# Fitting an antibody Fv to an ArsR-family regulator

How do you grip a protein surface that mixes small hydrophobic side chains with polar groups and exposed loop backbone? Burying the hydrophobic parts pays, but any polar group buried with them loses its water and needs a new hydrogen-bond partner. That is the problem at this site on an ArsR-family DNA-binding transcriptional regulator from Actinomycetes. Every structure and binding effect described here is predicted by computation rather than measured.

Target sequence, possibly a single domain: MTDFDADSWAARFTLLSDPTRLRLVAEMHAHPGSTVAELAAAVGITENAASQSIRALRDQGWVRSEKAGRMVRYEVVGDAIVHRILHDIIGVGHIAPGHGHDHAHP

Starting Fv: VH: EVKLLESGPGLVAPSESLSITCTISGFSLTDYSVSWIRQPPGKGLEWLGVINKLGSTRFNSLFKSRLSITRDNSKSQVFLEMDSLQTDDTAMYYCAKTDDDGVLDYWGQGTSVTVSS VL: EIVMTQSPKFMSTSIGDRVNITCKATQNVFDFVTWYQQKPGQSPQALIFLASKRHTGVPARFTGSGSGTDFTLTINNVKSEDLADYFCLQNYFRPETFGSGTKLEIK

Predicted complex (target, then binder):
């Protein structure tokens, strides 16, 4: 029986109540290993805004980082519950082929 | 001590190009971004673009493809180029150090550019 | 792009007064607002960053408040050296955008 912590999950979901943060997570889900610069460009925010939002997402257990030389690369955490939640809310059925940055709407 | 100094042509004819050099000291271009800002006479500030510590650039869409920013890390210099100048491009042009919070924490003194026949 | 609507455009005040200058963003920029002071003939200098944090060397009489879309710079106990233009800048969305500025005059 899983131990459900409503306070912890409320904090994690509160972080995602912003459409820009949702778009950051969706981008990392579609393109694992993206850098801050790539993520910032994809969602139309500054690199310092992206860096701060990604730090918050990492601290609340949505994403993880891996250092590759001078660059840090980001992806959605491997947690099965997190992956299932994001997969269900993000969906893949309406995302156009390619990088997900074309004119197709999700 | 952090310092930035802009050097530009002063006077430019309409339809010509602008080139400004920002010479920096007291920090490395591989550690901090450099942003470009302009201020038309008696008016507000306009953000033009930035070159980040990895050498990638980004520009204000109002200027479309007229802008180019490059750098030479070994000379501690950043270069702004702007094409197809018109009289409304007359302004004081600044370079500024940009910290990790996006604060323009150190500005050059600016260089005045006048676009006139 | 994000429009920062700054008001008032002009303000005339007396030494010792309390002054409020506002910026309103067209979208939520969280606390990604920086206030700059530009004294006559000088380059701008940072006053307040992340909406409410004083930059190094800035007197305590300068305070920033707000988050989201509404931001205020407050100058308490105005001094003669506060004669300047004041600008907000949002740096959450691309491109970074300045407010149109507030000219503060001292009577």
């Amino acid at each position: 029986m899983t131990d459900f912590d409503a306070d912890s999950w409320a904090a994690r979901f509160t972080l995602l109540s912003d459409p820009t943060r949702l778009r950051l997570v969706a981008e990392m889900h579609a393109h694992p290993g993206s850098t801050v610069a790539e993520l910032a460009a994809a969602v139309g925010i500054t690199e310092n805004a992206a860096s701060q939002s990604i730090r918050a997402l990492r601290d609340q257990g949505w994403v993880r980082s891996e250092k590759a030389g001078r660059m840090v690369r980001y992806e959605v955490v491997g947690d099965a519950i997190v992956h299932r939640i994001l997969h269900d809310i993000i969906g893949v059925g309406h995302i156009a082929p390619g990088h997900g940055h074309d004119h197709a709407h999700p | 001590e952090v310092k930035l100094l802009e050097s530009g042509p002063g006077l430019v004819a309409p339809s010509e190009s602008l080139s400004i050099t920002c010479t920096i000291s007291g920090f490395s271009l591989t550690d901090y971004s450099v942003s470009w800002i302009r201020q038309p006479p008696g008016k507000g500030l306009e953000w033009l673009g930035v070159i980040n510590k990895l050498g990638s650039t980004r520009f204000n869409s109002l200027f479309k493809s007229r802008l180019s920013i490059t750098r030479d890390n070994s000379k501690s210099q950043v270069f702004l180029e702007m094409d197809s100048l018109q009289t409304d491009d007359t302004a004081m042009y600044y370079c500024a150090k940009t910290d990790d919070d996006g604060v323009l924490d150190y500005w050059g003194q600016g260089t005045s550019v006048t676009v006139s026949s | 792009e994000i429009v920062m609507t700054q008001s008032p455009k002009f303000m005339s005040t007396s030494i010792g007064d309390r002054v409020n200058i506002t910026c309103k963003a067209t979208q939520n920029v969280f606390d990604f607002v920086t206030w700059y002071q530009q004294k006559p003939g000088q380059s701008p200098q940072a006053l307040i960053f992340l909406a409410s944090k004083r930059h190094t060397g800035v007197p305590a009489r300068f305070t920033g408040s707000g988050s989201g879309t509404d931001f205020t710079l407050t100058i308490n106990n105005v001094k003669s050296e506060d004669l300047a233009d004041y600008f907000c800048l949002q740096n959450y969305f691309r491109p970074e955008t300045f407010g149109s500025g507030t000219k503060l005059e001292i009577k």

Numbering runs sequentially along each chain. In the starting model, light CDR3 lies along the target loop from Gly44 to Thr46, light CDR1 touches the neighbouring surface, and heavy Asn52 hydrogen-bonds to target Glu47. Each mutant is built on and compared with the best design so far, called the reference.

## 1. Light Asn91Met

This mutant underperforms in silico. Light Asn91 makes a hydrogen bond involving backbone with target Thr46, whereas the methionine version has no reliable pose. A longer, nonpolar side chain may disturb the loop geometry behind that bond.

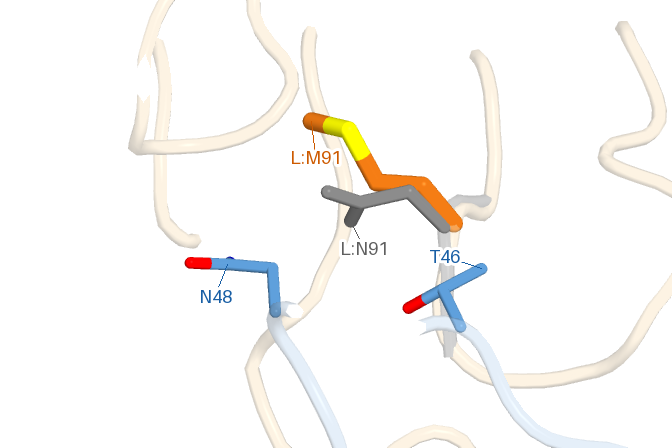
Light Asn91Met near target Thr46 and Asn48, with the old side chain gray, the new one orange and target residues blue. These views use one predicted model apiece and draw its polar contacts as dashes; the description keeps to bonds found in a majority of the models.

## 2. Light Asn91Leu and Phe93Leu

The pair is predicted to be harmful. The reference has light Asn91 bonded to target Thr46 and light Phe93 against target Ile45, but the mutant cannot be placed with confidence. Neither substitution is isolated, although this again puts a hydrophobic residue at light 91.

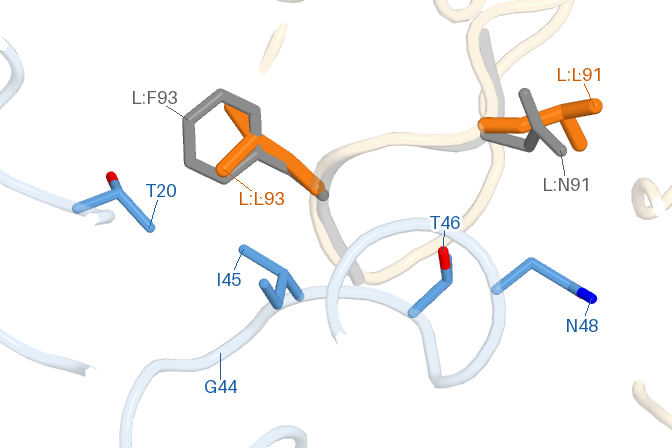
Light Asn91Leu and Phe93Leu with target Thr20, Gly44, Ile45, Thr46 and Asn48.

## 3. Heavy Gly102Tyr

Computed binding goes down. Heavy Gly102, in CDR3, only grazes target Asn48, and tyrosine leaves the pose uncertain. The ring may not fit, or the loop may need glycine's backbone freedom.

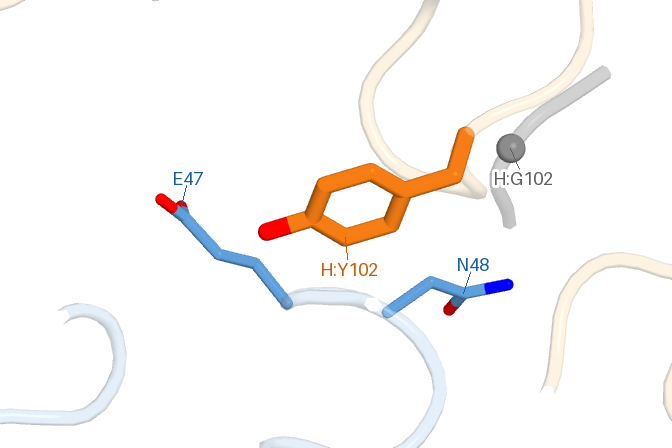
Heavy Gly102Tyr beside target Glu47 and Asn48.

## 4. Light Phe32Arg

Arginine comes out behind in the prediction, without a dependable pose. Light Phe32 rests on the target helix at Asn48, Ala49 and Gln52. A flat ring plausibly covers this uncharged patch better than a flexible cation that is costly to bury.

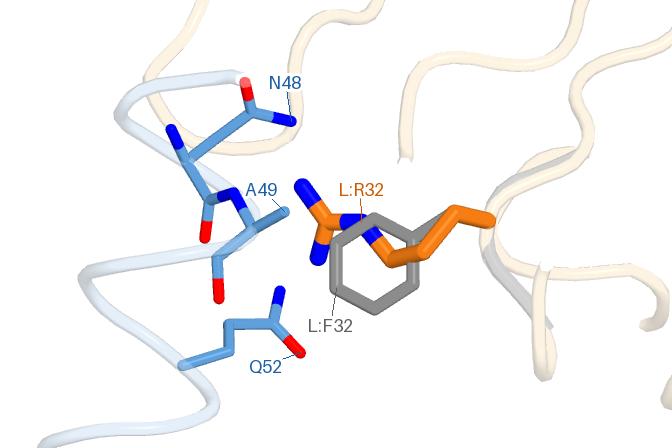
Light Phe32Arg, overlaid on the earlier design's pose, with target Asn48, Ala49 and Gln52.

## 5. Light Tyr92Asn

The prediction marks this substitution as harmful. Light Tyr92 sits against target Thr20, Ile45 and Ala49 while making a backbone-to-backbone hydrogen bond with target Thr46. The mutant's placement is unresolved, but asparagine is probably too small to cover that largely nonpolar patch.

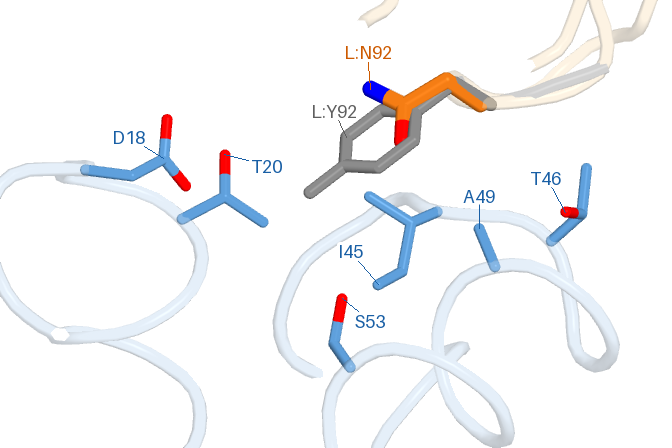
Light Tyr92Asn, overlaid on the earlier design's pose, near target Thr20, Ile45, Thr46 and Ala49.

## 6. Light Asn28Ser

Serine underperforms in silico and yields no trustworthy pose. Light Asn28 only brushes target Asp18, so the contacts do not explain the loss.

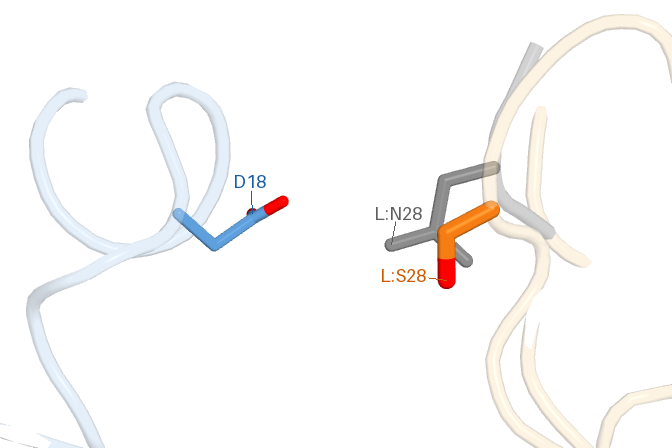
Light Asn28Ser next to target Asp18.

## 7. Light Phe93Gln

This is predicted to be harmless, with no clear gain, so the starting design remains the reference. Light Phe93 leans on target Ile45, while glutamine only skims target Gly44 and Ile45.

The neighbours also shift. Light Arg94 gives up its packing on target Ala41 and Gly44 and its hydrogen bond to the Ile45 backbone, but picks up target Thr46. Heavy Arg58 gains a hydrogen bond to the backbone of target Ala41. These changes may roughly cancel.

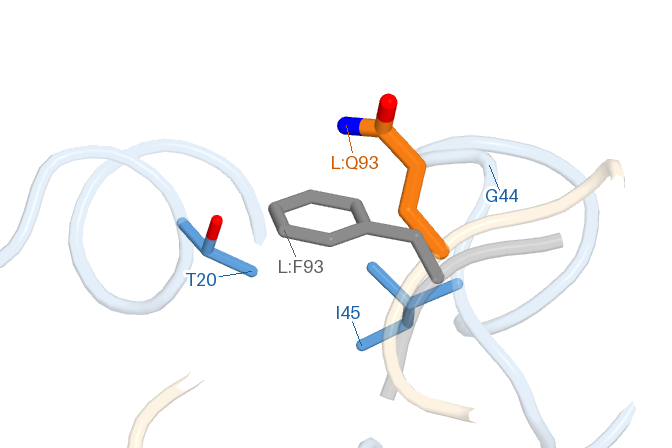
Light Phe93Gln with target Thr20, Gly44 and Ile45.

## 8. Light Arg94Lys

Computed binding drops. Light Arg94 lies across target Ala41, Gly44 and Ile45, pairs backbone with Gly44 and hydrogen-bonds to the Ile45 backbone. Lysine gives no well-defined pose, so keeping the positive charge is evidently not enough.

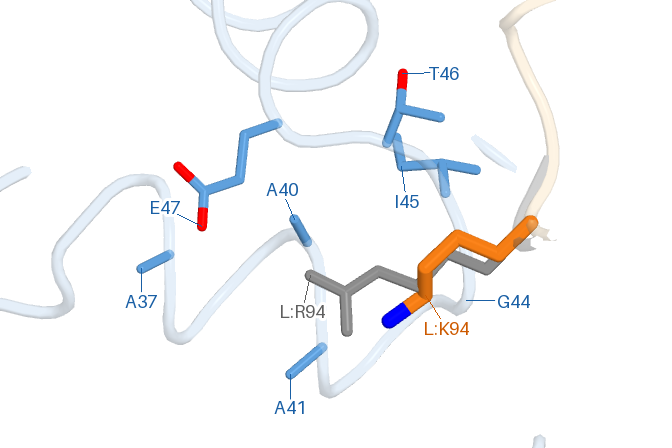
Light Arg94Lys near target Ala41, Gly44, Ile45 and Thr46.

## 9. Light Leu50Thr

This mutant outperforms the reference in silico and replaces it. Neither leucine nor threonine at this CDR2 position touches the target consistently, so the contacts offer no explanation. An indirect effect on nearby loops is possible.

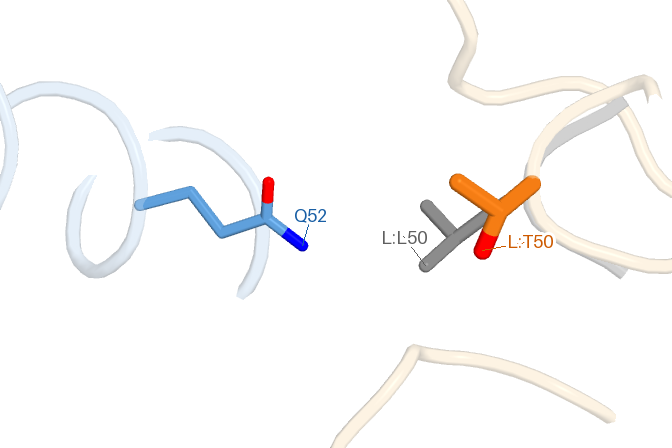
Light Leu50Thr with target Gln52.

## 10. Light Phe93Tyr

Computed binding stays about level, and the substitution is not kept. Both rings rest on target Ile45, and the added hydroxyl finds no partner on the target. Together with the glutamine result, this suggests a tolerant position.

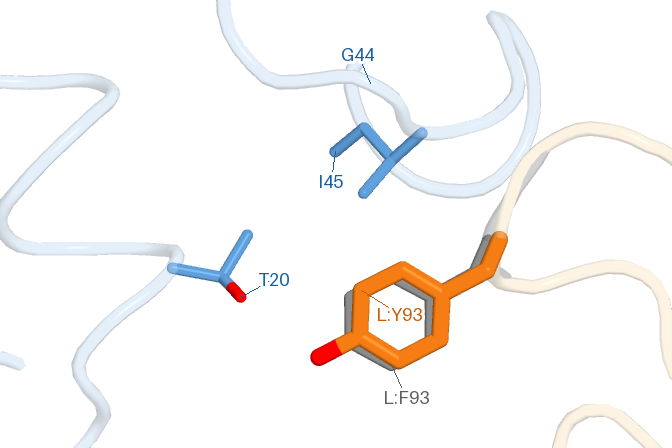
Light Phe93Tyr beside target Thr20, Gly44 and Ile45.

## 11. Light Phe30Tyr and Phe93Tyr

The double mutant comes out ahead in the prediction and becomes the reference, keeping light Thr50. Light Phe30 packs against target Asp18 and Arg21. Tyrosine loses the Arg21 contact but stays on Asp18 and adds a hydrogen bond to it, as suits a hydroxyl near a carboxylate.

Light 93 still rests on target Ile45. Because Phe93Tyr alone is neutral on the same background, Phe30Tyr is the likely source of the gain, though it may depend on its partner.

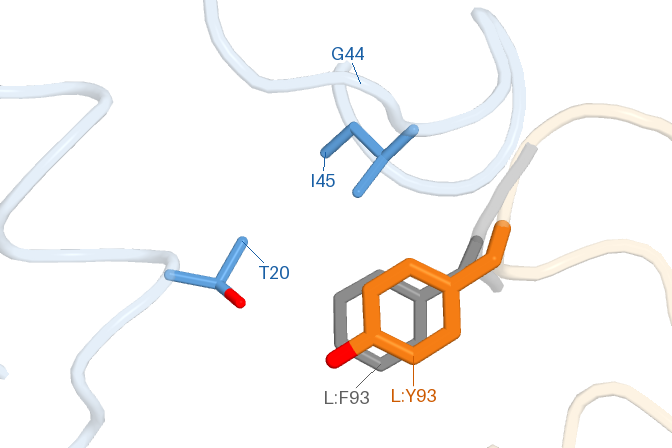
Light Phe93Tyr, one substitution of the pair, with target Thr20, Gly44 and Ile45.

## 12. Heavy Asp100Asn

The amide is predicted to be harmful. Aspartate and asparagine both make a hydrogen bond involving backbone with target Asn48, so the contacts do not account for the difference. The negative charge may help organise heavy CDR3.

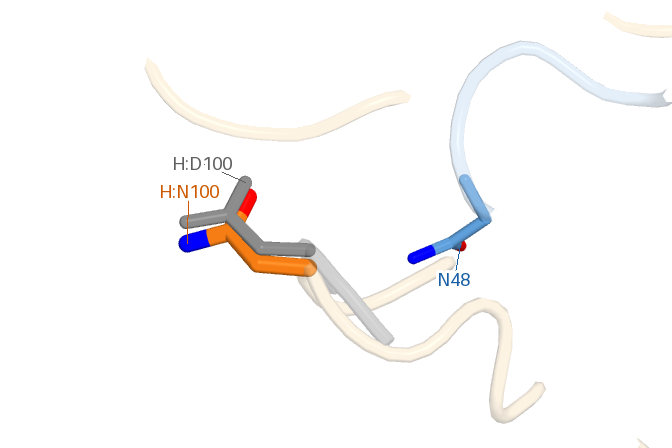
Heavy Asp100Asn next to target Asn48.

## 13. Heavy Gly102Tyr

On the current reference, this substitution sends computed binding sharply down. Tyrosine packs against target Asn48, which glycine hardly reaches, but heavy Asp100 loses its hydrogen bond to that same residue. The ring seems to disrupt the loop's fit, a cost its extra contact does not repay.

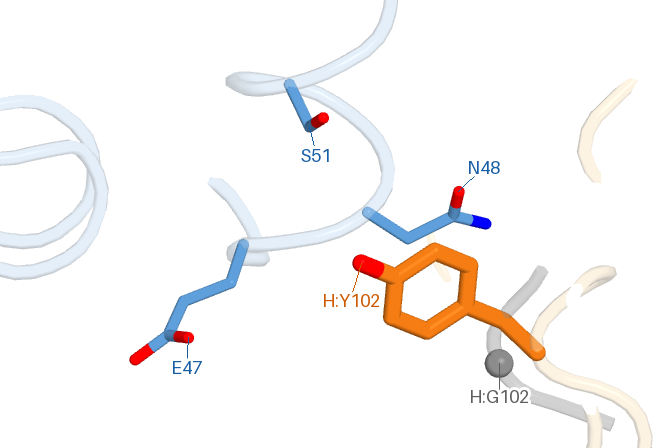
Heavy Gly102Tyr with target Glu47, Asn48 and Ser51.

## 14. Light Arg94Tyr

The mutant comes out behind in the prediction. Tyrosine keeps the backbone pairing with target Gly44 and packs on target Ile45 and Thr46. It loses arginine's packing on target Ala40 (present in this reference), Ala41 and Gly44, along with the hydrogen bond to the Ile45 backbone. The bulky ring may fit poorly here.

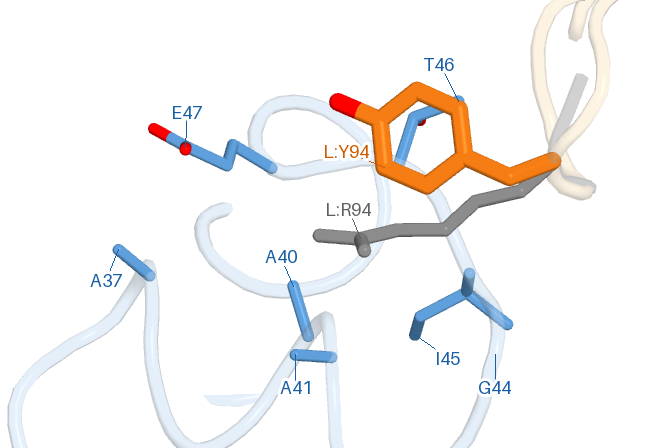
Light Arg94Tyr near target Ala40, Ala41, Gly44, Ile45 and Thr46.

## 15. Light Tyr92Leu

Leucine underperforms by a wide margin in silico. Where light Tyr92 spans target Thr20, Ile45 and Ala49 and pairs backbone with Thr46, the mutant has no credible pose. With asparagine also unfavourable, the patch appears to need the ring's size and shape, beyond simple hydrophobicity.

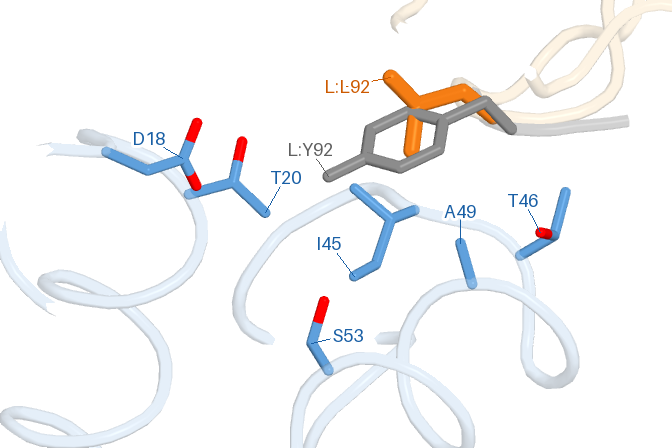
Light Tyr92Leu among target Thr20, Ile45, Thr46 and Ala49.

## 16. Light Arg94Ser

Serine is predicted to be harmless but no real improvement, so the reference stands. Of arginine's contacts, only the backbone pairing with target Gly44 survives, while heavy Arg58 gains packing on target Thr46. The long side chain looks dispensable, perhaps because a small one leaves room for heavy Arg58 to compensate.

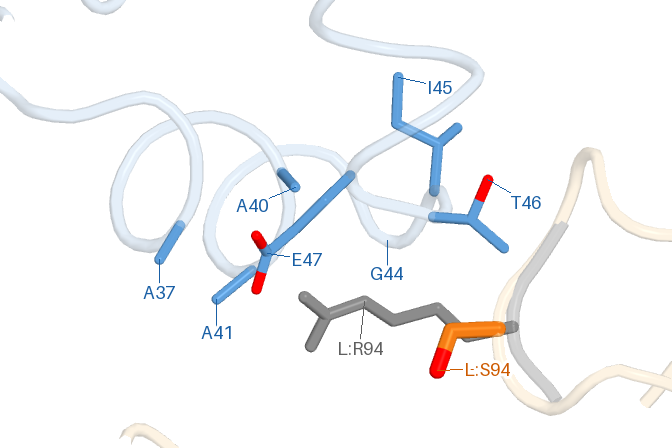
Light Arg94Ser with target Ala41, Gly44, Ile45 and Thr46.

## 17. Light Arg94Val

Computed binding goes up, and valine is kept. It preserves the backbone pairing with target Gly44 and packs on target Ile45 and Thr46. Heavy Arg58 takes over part of light Arg94's role, contacting target Ala41 and hydrogen-bonding to the Ile45 backbone.

Tyrosine touches the same target residues as valine without recruiting heavy Arg58, and serine lacks the packing. Valine may be large enough to pack yet small enough to admit its neighbour.

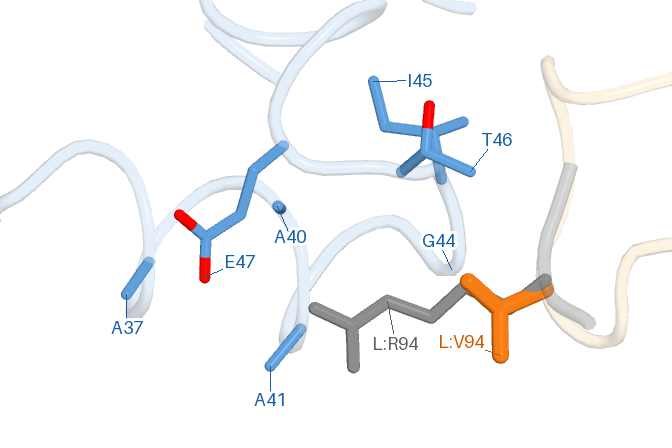
Light Arg94Val near target Ala41, Gly44, Ile45 and Thr46.

## What the predictions favor at this site

The best design carries light Phe30Tyr, Leu50Thr, Phe93Tyr and Arg94Val. It far outperforms the starting Fv in silico, although its modelled interface is only moderately confident.

Final Fv: VH: EVKLLESGPGLVAPSESLSITCTISGFSLTDYSVSWIRQPPGKGLEWLGVINKLGSTRFNSLFKSRLSITRDNSKSQVFLEMDSLQTDDTAMYYCAKTDDDGVLDYWGQGTSVTVSS VL: EIVMTQSPKFMSTSIGDRVNITCKATQNVYDFVTWYQQKPGQSPQALIFTASKRHTGVPARFTGSGSGTDFTLTINNVKSEDLADYFCLQNYYVPETFGSGTKLEIK

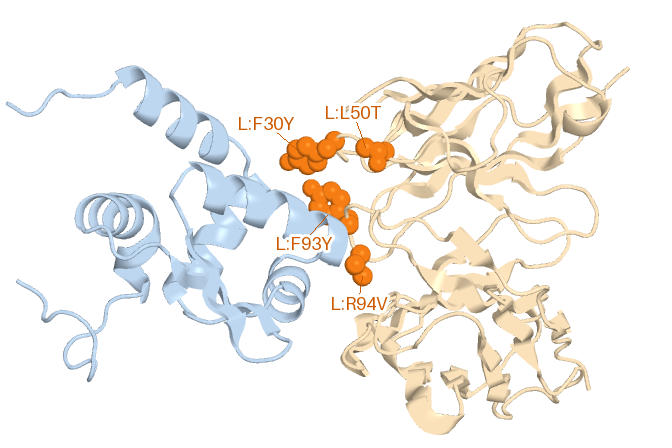
The final complex, with the target pale blue, the binder pale orange and side chains that differ from the start as orange spheres.

The predictions favor a light CDR3 that hydrogen-bonds along the target loop from Gly44 to Thr46, with asparagine at light 91, tyrosine at light 92 and compact, hydrophobic valine at light 94. Light 93 accepts phenylalanine, tyrosine or glutamine. In light CDR1, they favor a ring at 32 over the target helix and, probably, a hydrogen-bonding tyrosine at 30 facing target Asp18. Light Asn28 and Thr50 are also preferred, for unclear reasons.

On the heavy chain, they favor Asp100 and Gly102 beside target Asn48. Other modelled contacts come from positions never varied: heavy Arg58 with target Ala41 and Ile45, heavy Asn52 with target Glu47, heavy Thr30 with target Arg70, heavy Leu54 with target Met71, and light Glu96 with target Thr46.

The predictions argue against hydrophobic replacements at light 91, losing the ring at light 32 or 92, lysine or tyrosine at light 94, neutralising heavy 100 and adding bulk at heavy 102.